Client: An arginine juts from a helix in a site rich in acidic residues. The target is the sugar-non-specific nuclease inhibitor NuiA-like protein from Pontibacter.

Target sequence: MDKALLQQELEKAAEGLLFMSETDAPLQFYYHETATAEPVDEELIATLAGKTAGKEVVTEDLTHFFRNMTNPHPDAGEEMLANAGKFQKLVATLQEHLTEVTVYKIQEQATKVLILGKTASGAIAGYETLVVET

Starting minibinder: MTRLERLEVRLERLARQAAEVEAFIKANAGRLSKKERGELYWLKAFYANKNEDTYAEWLRVRRRVAAGLEQ

Here is the predicted structure of the unmutated complex.
Amino acid sequence: MDKALLQQELEKAAEGLLFMSETDAPLQFYYHETATAEPVDEELIATLAGKTAGKEVVTEDLTHFFRNMTNPHPDAGEEMLANAGKFQKLVATLQEHLTEVTVYKIQEQATKVLILGKTASGAIAGYETLVVET
Amino acid sequence: MTRLERLEVRLERLARQAAEVEAFIKANAGRLSKKERGELYWLKAFYANKNEDTYAEWLRVRRRVAAGLEQ
Repeated sequence: MDKALLQQELEKAAEGLLFMSETDAPLQFYYHETATAEPVDEELIATLAGKTAGKEVVTEDLTHFFRNMTNPHPDAGEEMLANAGKFQKLVATLQEHLTEVTVYKIQEQATKVLILGKTASGAIAGYETLVVET
Repeated sequence: MTRLERLEVRLERLARQAAEVEAFIKANAGRLSKKERGELYWLKAFYANKNEDTYAEWLRVRRRVAAGLEQ
């Protein structure tokens, strides 16, 4: 799947969704073309986040990261259940188009979060979002 | 305040927030709709999950402080 089609699919899945923390933030499409398949390490992730080297990078499992959004209480209202269904589809869309999808959190005043996997061509793609915790 | 001290304050706050939601559910059990109860249980779970994540961070930072990698 080329970048334009991937972007369309991922943006469609994220349309109208906000990741909830102390502030709500949208899930923005992210794509990084690379000439070679390189291992994902803390230095690369810091570079991809536009940050200086030496920032602490913490990883999280994809489904664990989204558990508050995908796992509503079964008695919740229709709107909450529908929203959870959209997040479940977003996670499935990531897993359908990307491999090795991992959540990377870069500690700053607000935590930058990169949700990234590898495309079939070896590019790095997914979403970026922001998590605020005080 | 140190990073560990800030995390400890956050742990206490999140635990209290989860407990306050639960207390509200118990005090209002006869007046809450099924939908309202479901949404409040979700909110309690939200705080509890954030507390769990904060505890994991606290353990990681504590290890780094003990190793001299962080103040």

How do they meet?

Consultant: That arginine, target R67, pairs with E52 and D53 on the binder's second helix. Along the same helix, N49, F46 and W42 gather around target N68. From the first helix, R10 and R13 reach target E133 and E22. All structures and binding effects here are inferred by computation, not measured.

Client: Is A45V in the binder good or bad for binding?

Consultant: Good, by prediction, so this mutant becomes the working design. Like alanine, valine at this second-helix position only grazes target N68, and binder R37 loses its salt bridge to target D75. The contacts don't explain the gain.

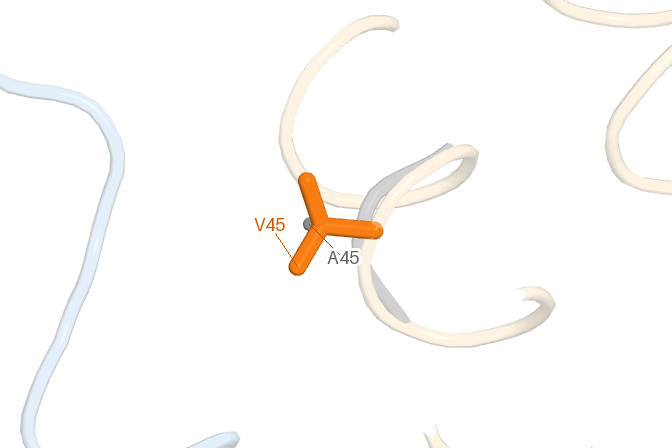
A45V, with no target residue near enough to draw; close-ups show old side chains in gray, new ones in orange and target residues in blue. Throughout, dashed lines are the polar contacts of just the one model drawn; the discussion ignores those that don't recur across predictions.

Client: How does K34E alter the interaction?

Consultant: It greatly diminishes the predicted interaction. K34, early in the second helix, forms a salt bridge with target D75. The mutant has no reliable placement, probably because glutamate turns attraction into repulsion.

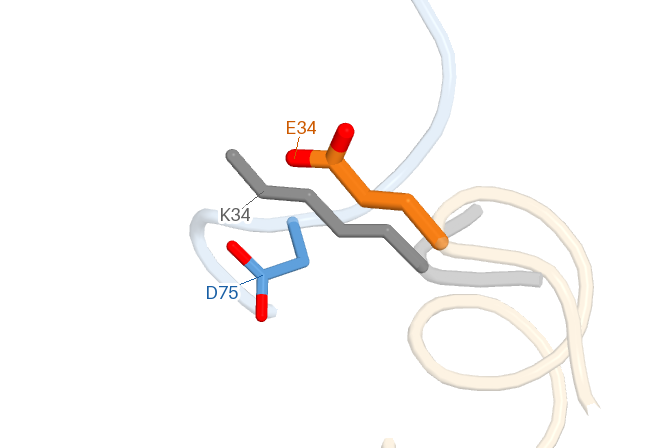
K34E laid onto the earlier pose, beside target D75.

Client: Would R13K outcompete the working design?

Consultant: No, it is expected to lose heavily. R13 pairs with target E22 and hydrogen-bonds to the backbone of target T134. Lysine keeps the charge, yet the pose becomes uncertain, suggesting that arginine's reach and branched tip matter.

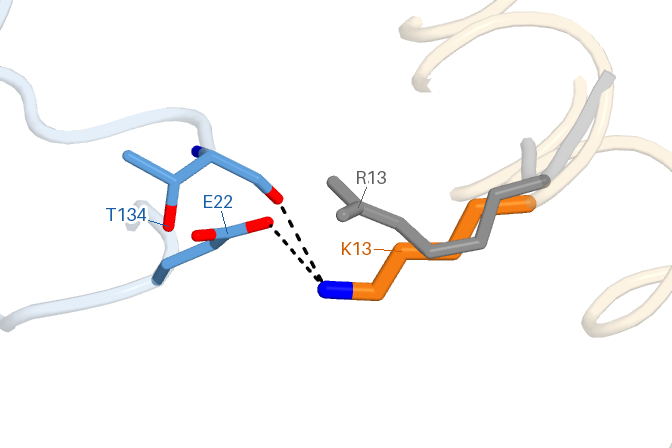
R13K with target E22 and T134.

Client: Does F46Y give better affinity?

Consultant: No, far poorer predicted affinity. F46 rests against target M20, S21 and N68. Tyrosine's added hydroxyl may lack room or a polar partner there, though no dependable pose shows which.

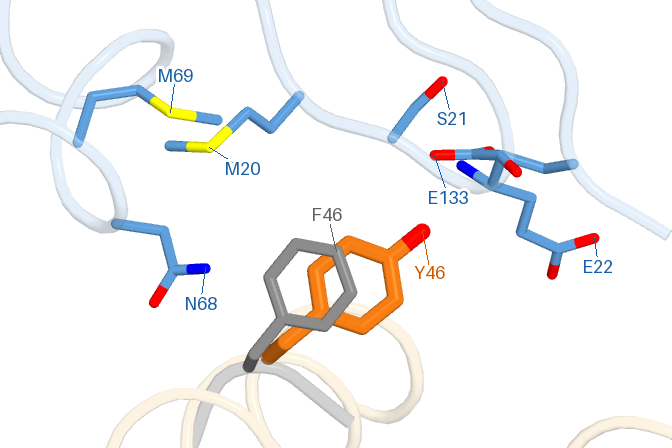
F46Y among target M20, S21, E22, N68, M69 and E133.

Client: How does D53N stack up against the working design?

Consultant: Far behind in modelled binding. D53 pairs with target R67 while lying near the like charge of target E60. Neutral asparagine leaves the docking unresolved, so the salt bridge may be worth more than any relief from repulsion.

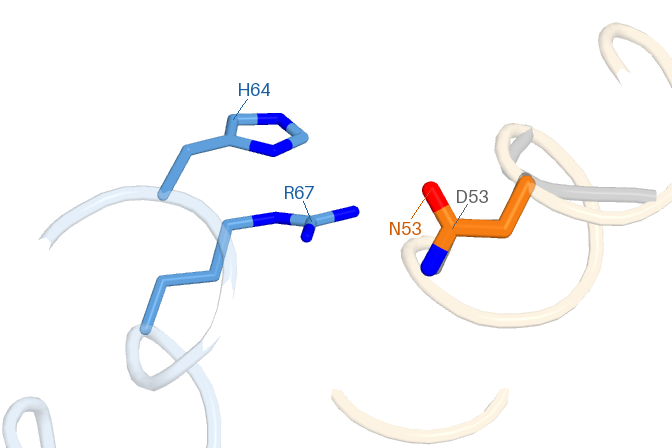
D53N laid onto the earlier pose, with target H64 and R67.

Client: Is R10M good or bad for binding?

Consultant: Very bad, the prediction says. R10 lies against target E133, pairing with its charge and hydrogen-bonding to its backbone. Methionine could replace only the packing, which may be why the mutant finds no clear seat.

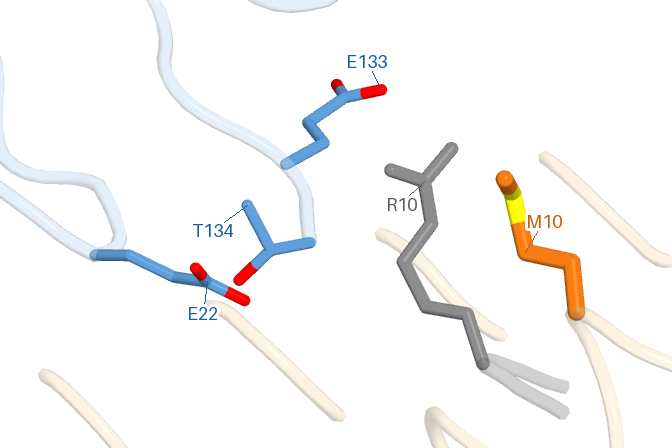
R10M with target E22, E133 and T134.

Client: What does D53E do to the interaction?

Consultant: The computed interaction is sharply diminished. The charge that paired with target R67 remains, but no trustworthy pose emerges. Taken with D53N, this suggests the position needs both aspartate's charge and its short reach.

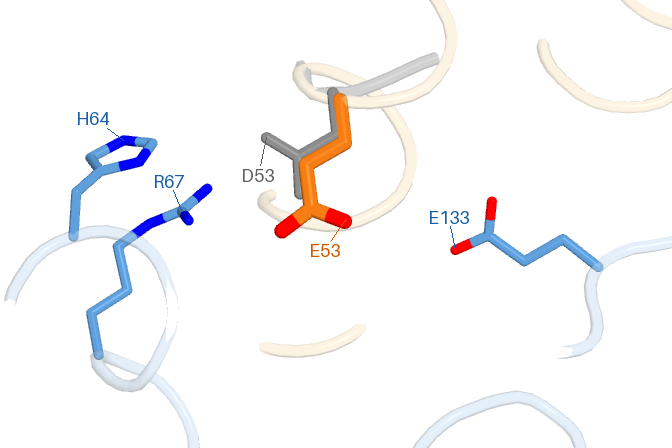
D53E laid onto the earlier pose, with target H64, R67 and E133.

Client: Would N49K beat the working design to the target?

Consultant: No, it is predicted to lose by a wide margin. N49 nestles against target R67 and N68, hydrogen-bonding to both, with backbone involved in the R67 bond. The mutant cannot be placed reliably; a long, positive lysine plausibly fits poorly beside that arginine.

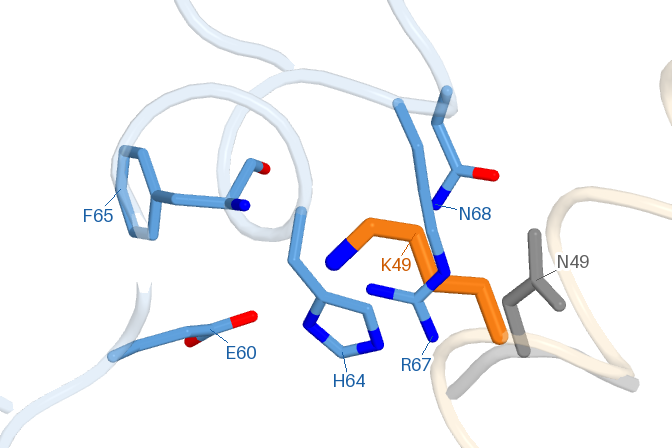
N49K laid onto the earlier pose, with target E60, H64, F65, R67 and N68.

Client: Does E52W improve affinity?

Consultant: No, expected affinity is much poorer. Tryptophan cannot reproduce E52's salt bridge to target R67, and the binding arrangement becomes uncertain. Lost charge, added bulk or both could be responsible.

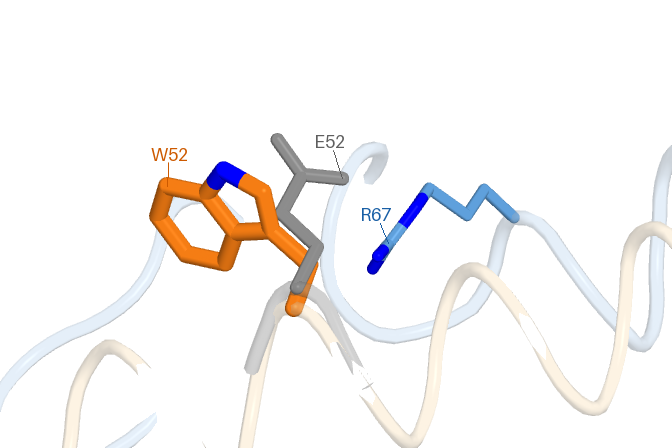
E52W laid onto the earlier pose, beside target R67.

Client: How does L14Y compare with the working design?

Consultant: Ahead on predicted binding. Leucine at this first-helix position makes no lasting target contact, whereas tyrosine hydrogen-bonds to target E22. That added polar reach probably explains the gain, even though binder W42 stops packing against target N68. The working design now carries A45V and L14Y.

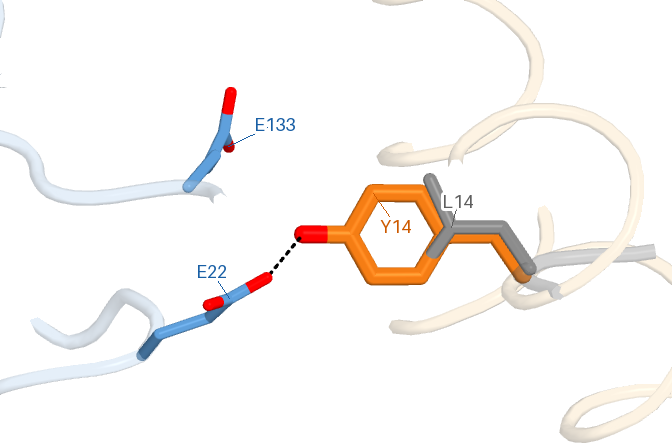
L14Y with target E22 and E133.

Client: Good or bad for binding: A29P?

Consultant: Neither, as modelled. In the loop between the binder's helices, neither alanine nor proline steadily touches the target. The loop seems to tolerate the stiffer residue, but the change is not carried forward.

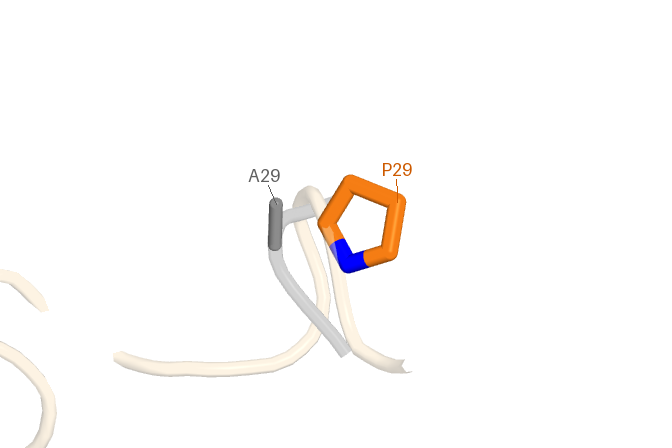
A29P, with no target residue near enough to draw.

Client: How does N49Q affect the interaction?

Consultant: It is predicted to be much weaker. Glutamine retains the amide but adds a carbon, and no convincing pose results. Since lysine also fares badly, the fit against target R67 and N68 may depend on asparagine's shorter length.

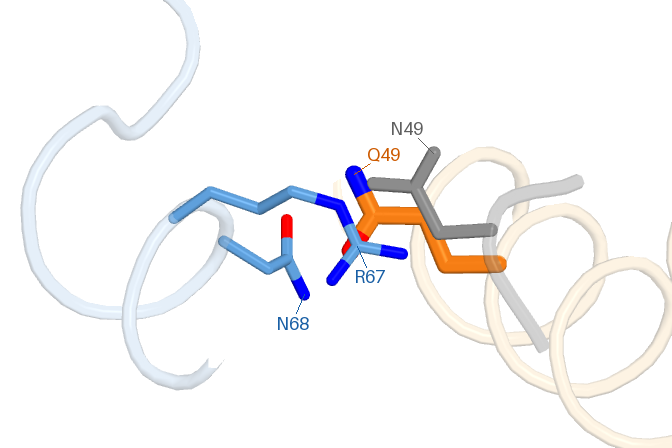
N49Q with target R67 and N68.

Client: Would R10E outcompete the working design?

Consultant: No, it is expected to fall far short. An acid replaces the arginine that holds target E133, and the placement becomes doubtful. Repulsion may contribute, but neutral methionine fails too, pointing to the loss of arginine's bonds as the shared cause.

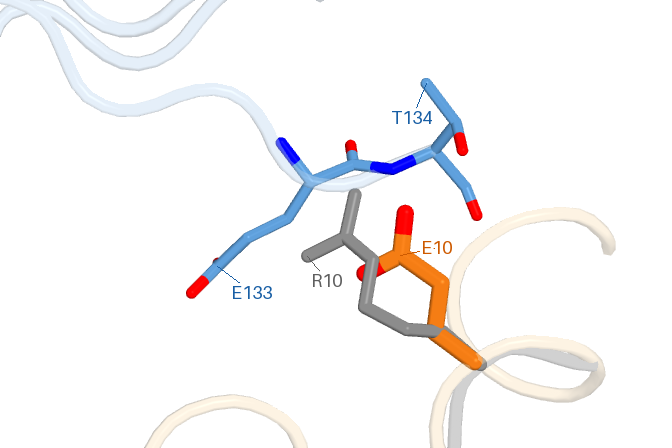
R10E laid onto the earlier pose, with target E133 and T134.

Client: Does E52I bring better affinity?

Consultant: No, computed affinity is far poorer. Isoleucine cannot pair with target R67 either, and the mutant has no settled pose. As it is smaller than tryptophan, missing charge looks a likelier common explanation than bulk.

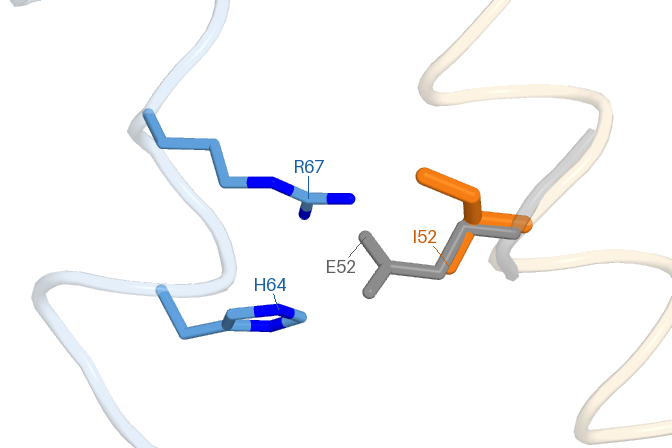
E52I laid onto the earlier pose, with target H64 and R67.

Client: Where does K35L stand against the working design?

Consultant: Far behind in predicted binding. K35, early in the second helix, leans on G77 in a target loop. With leucine, the docking is unclear. A flexible, polar side chain may suit that spot better, but this modest contact hardly explains so large a drop.

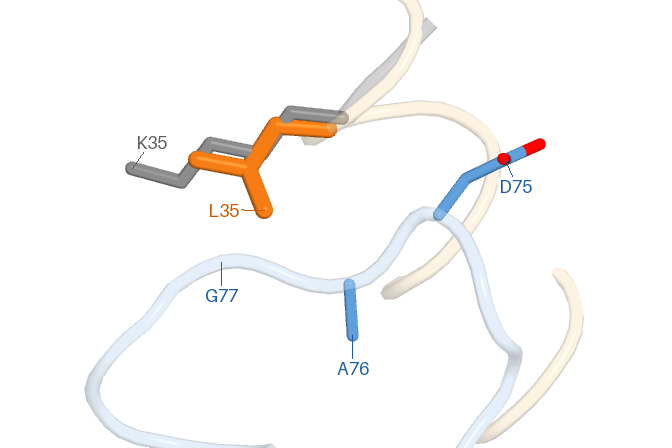
K35L laid onto the earlier pose, with target D75, A76 and G77.

Client: Is R60V good or bad for binding?

Consultant: Bad, according to the prediction. In the working design, R60, late in the second helix, lies against target V58 and hydrogen-bonds to target Q107. Valine loses both and merely brushes target E56, presumably because it is too short and has no polar tip.

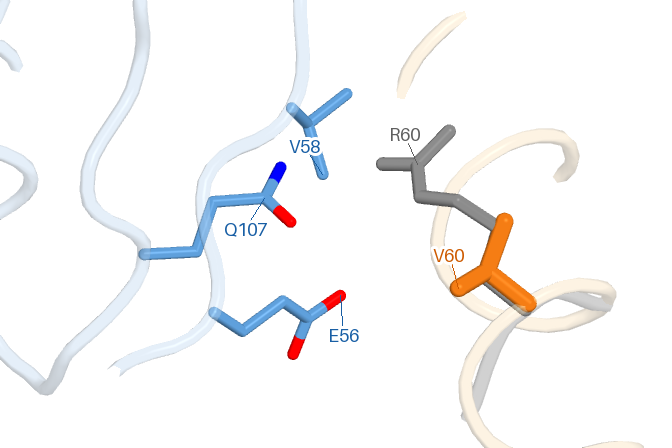
R60V with target E56, V58 and Q107.

Client: Which design comes out best overall?

Consultant: The one carrying A45V and L14Y. It is predicted to bind far better than the start, with a confidently modelled interface.

Its sequence: MTRLERLEVRLERYARQAAEVEAFIKANAGRLSKKERGELYWLKVFYANKNEDTYAEWLRVRRRVAAGLEQ

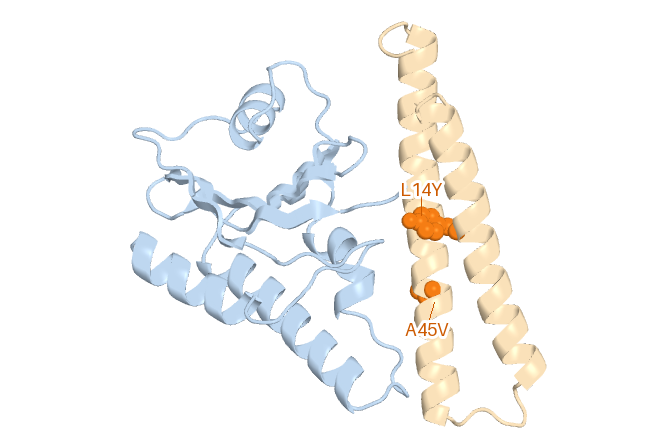
The whole final complex, with the target pale blue, the binder pale orange and the changed side chains, V45 and Y14, as orange spheres.

Client: So what does this target want from a binder?

Consultant: The predictions favor matched charges on side chains of the right length. Around target R67 and N68, that means an acid at binder position 52, aspartate at 53 and asparagine at 49. Facing target E133 and E22, it means arginines at 10 and 13, joined by tyrosine at 14. They also favor lysines at 34 and 35 by the target's D75 loop, arginine over valine at 60, and valine over alanine at 45.

Binder F46 and W42 supply aromatic packing around target M20, though no mutant tests W42. The changes to avoid are removing or reversing paired charges, and seemingly mild swaps at closely fitted positions: R13K, F46Y, N49Q and D53E all carry a large predicted cost.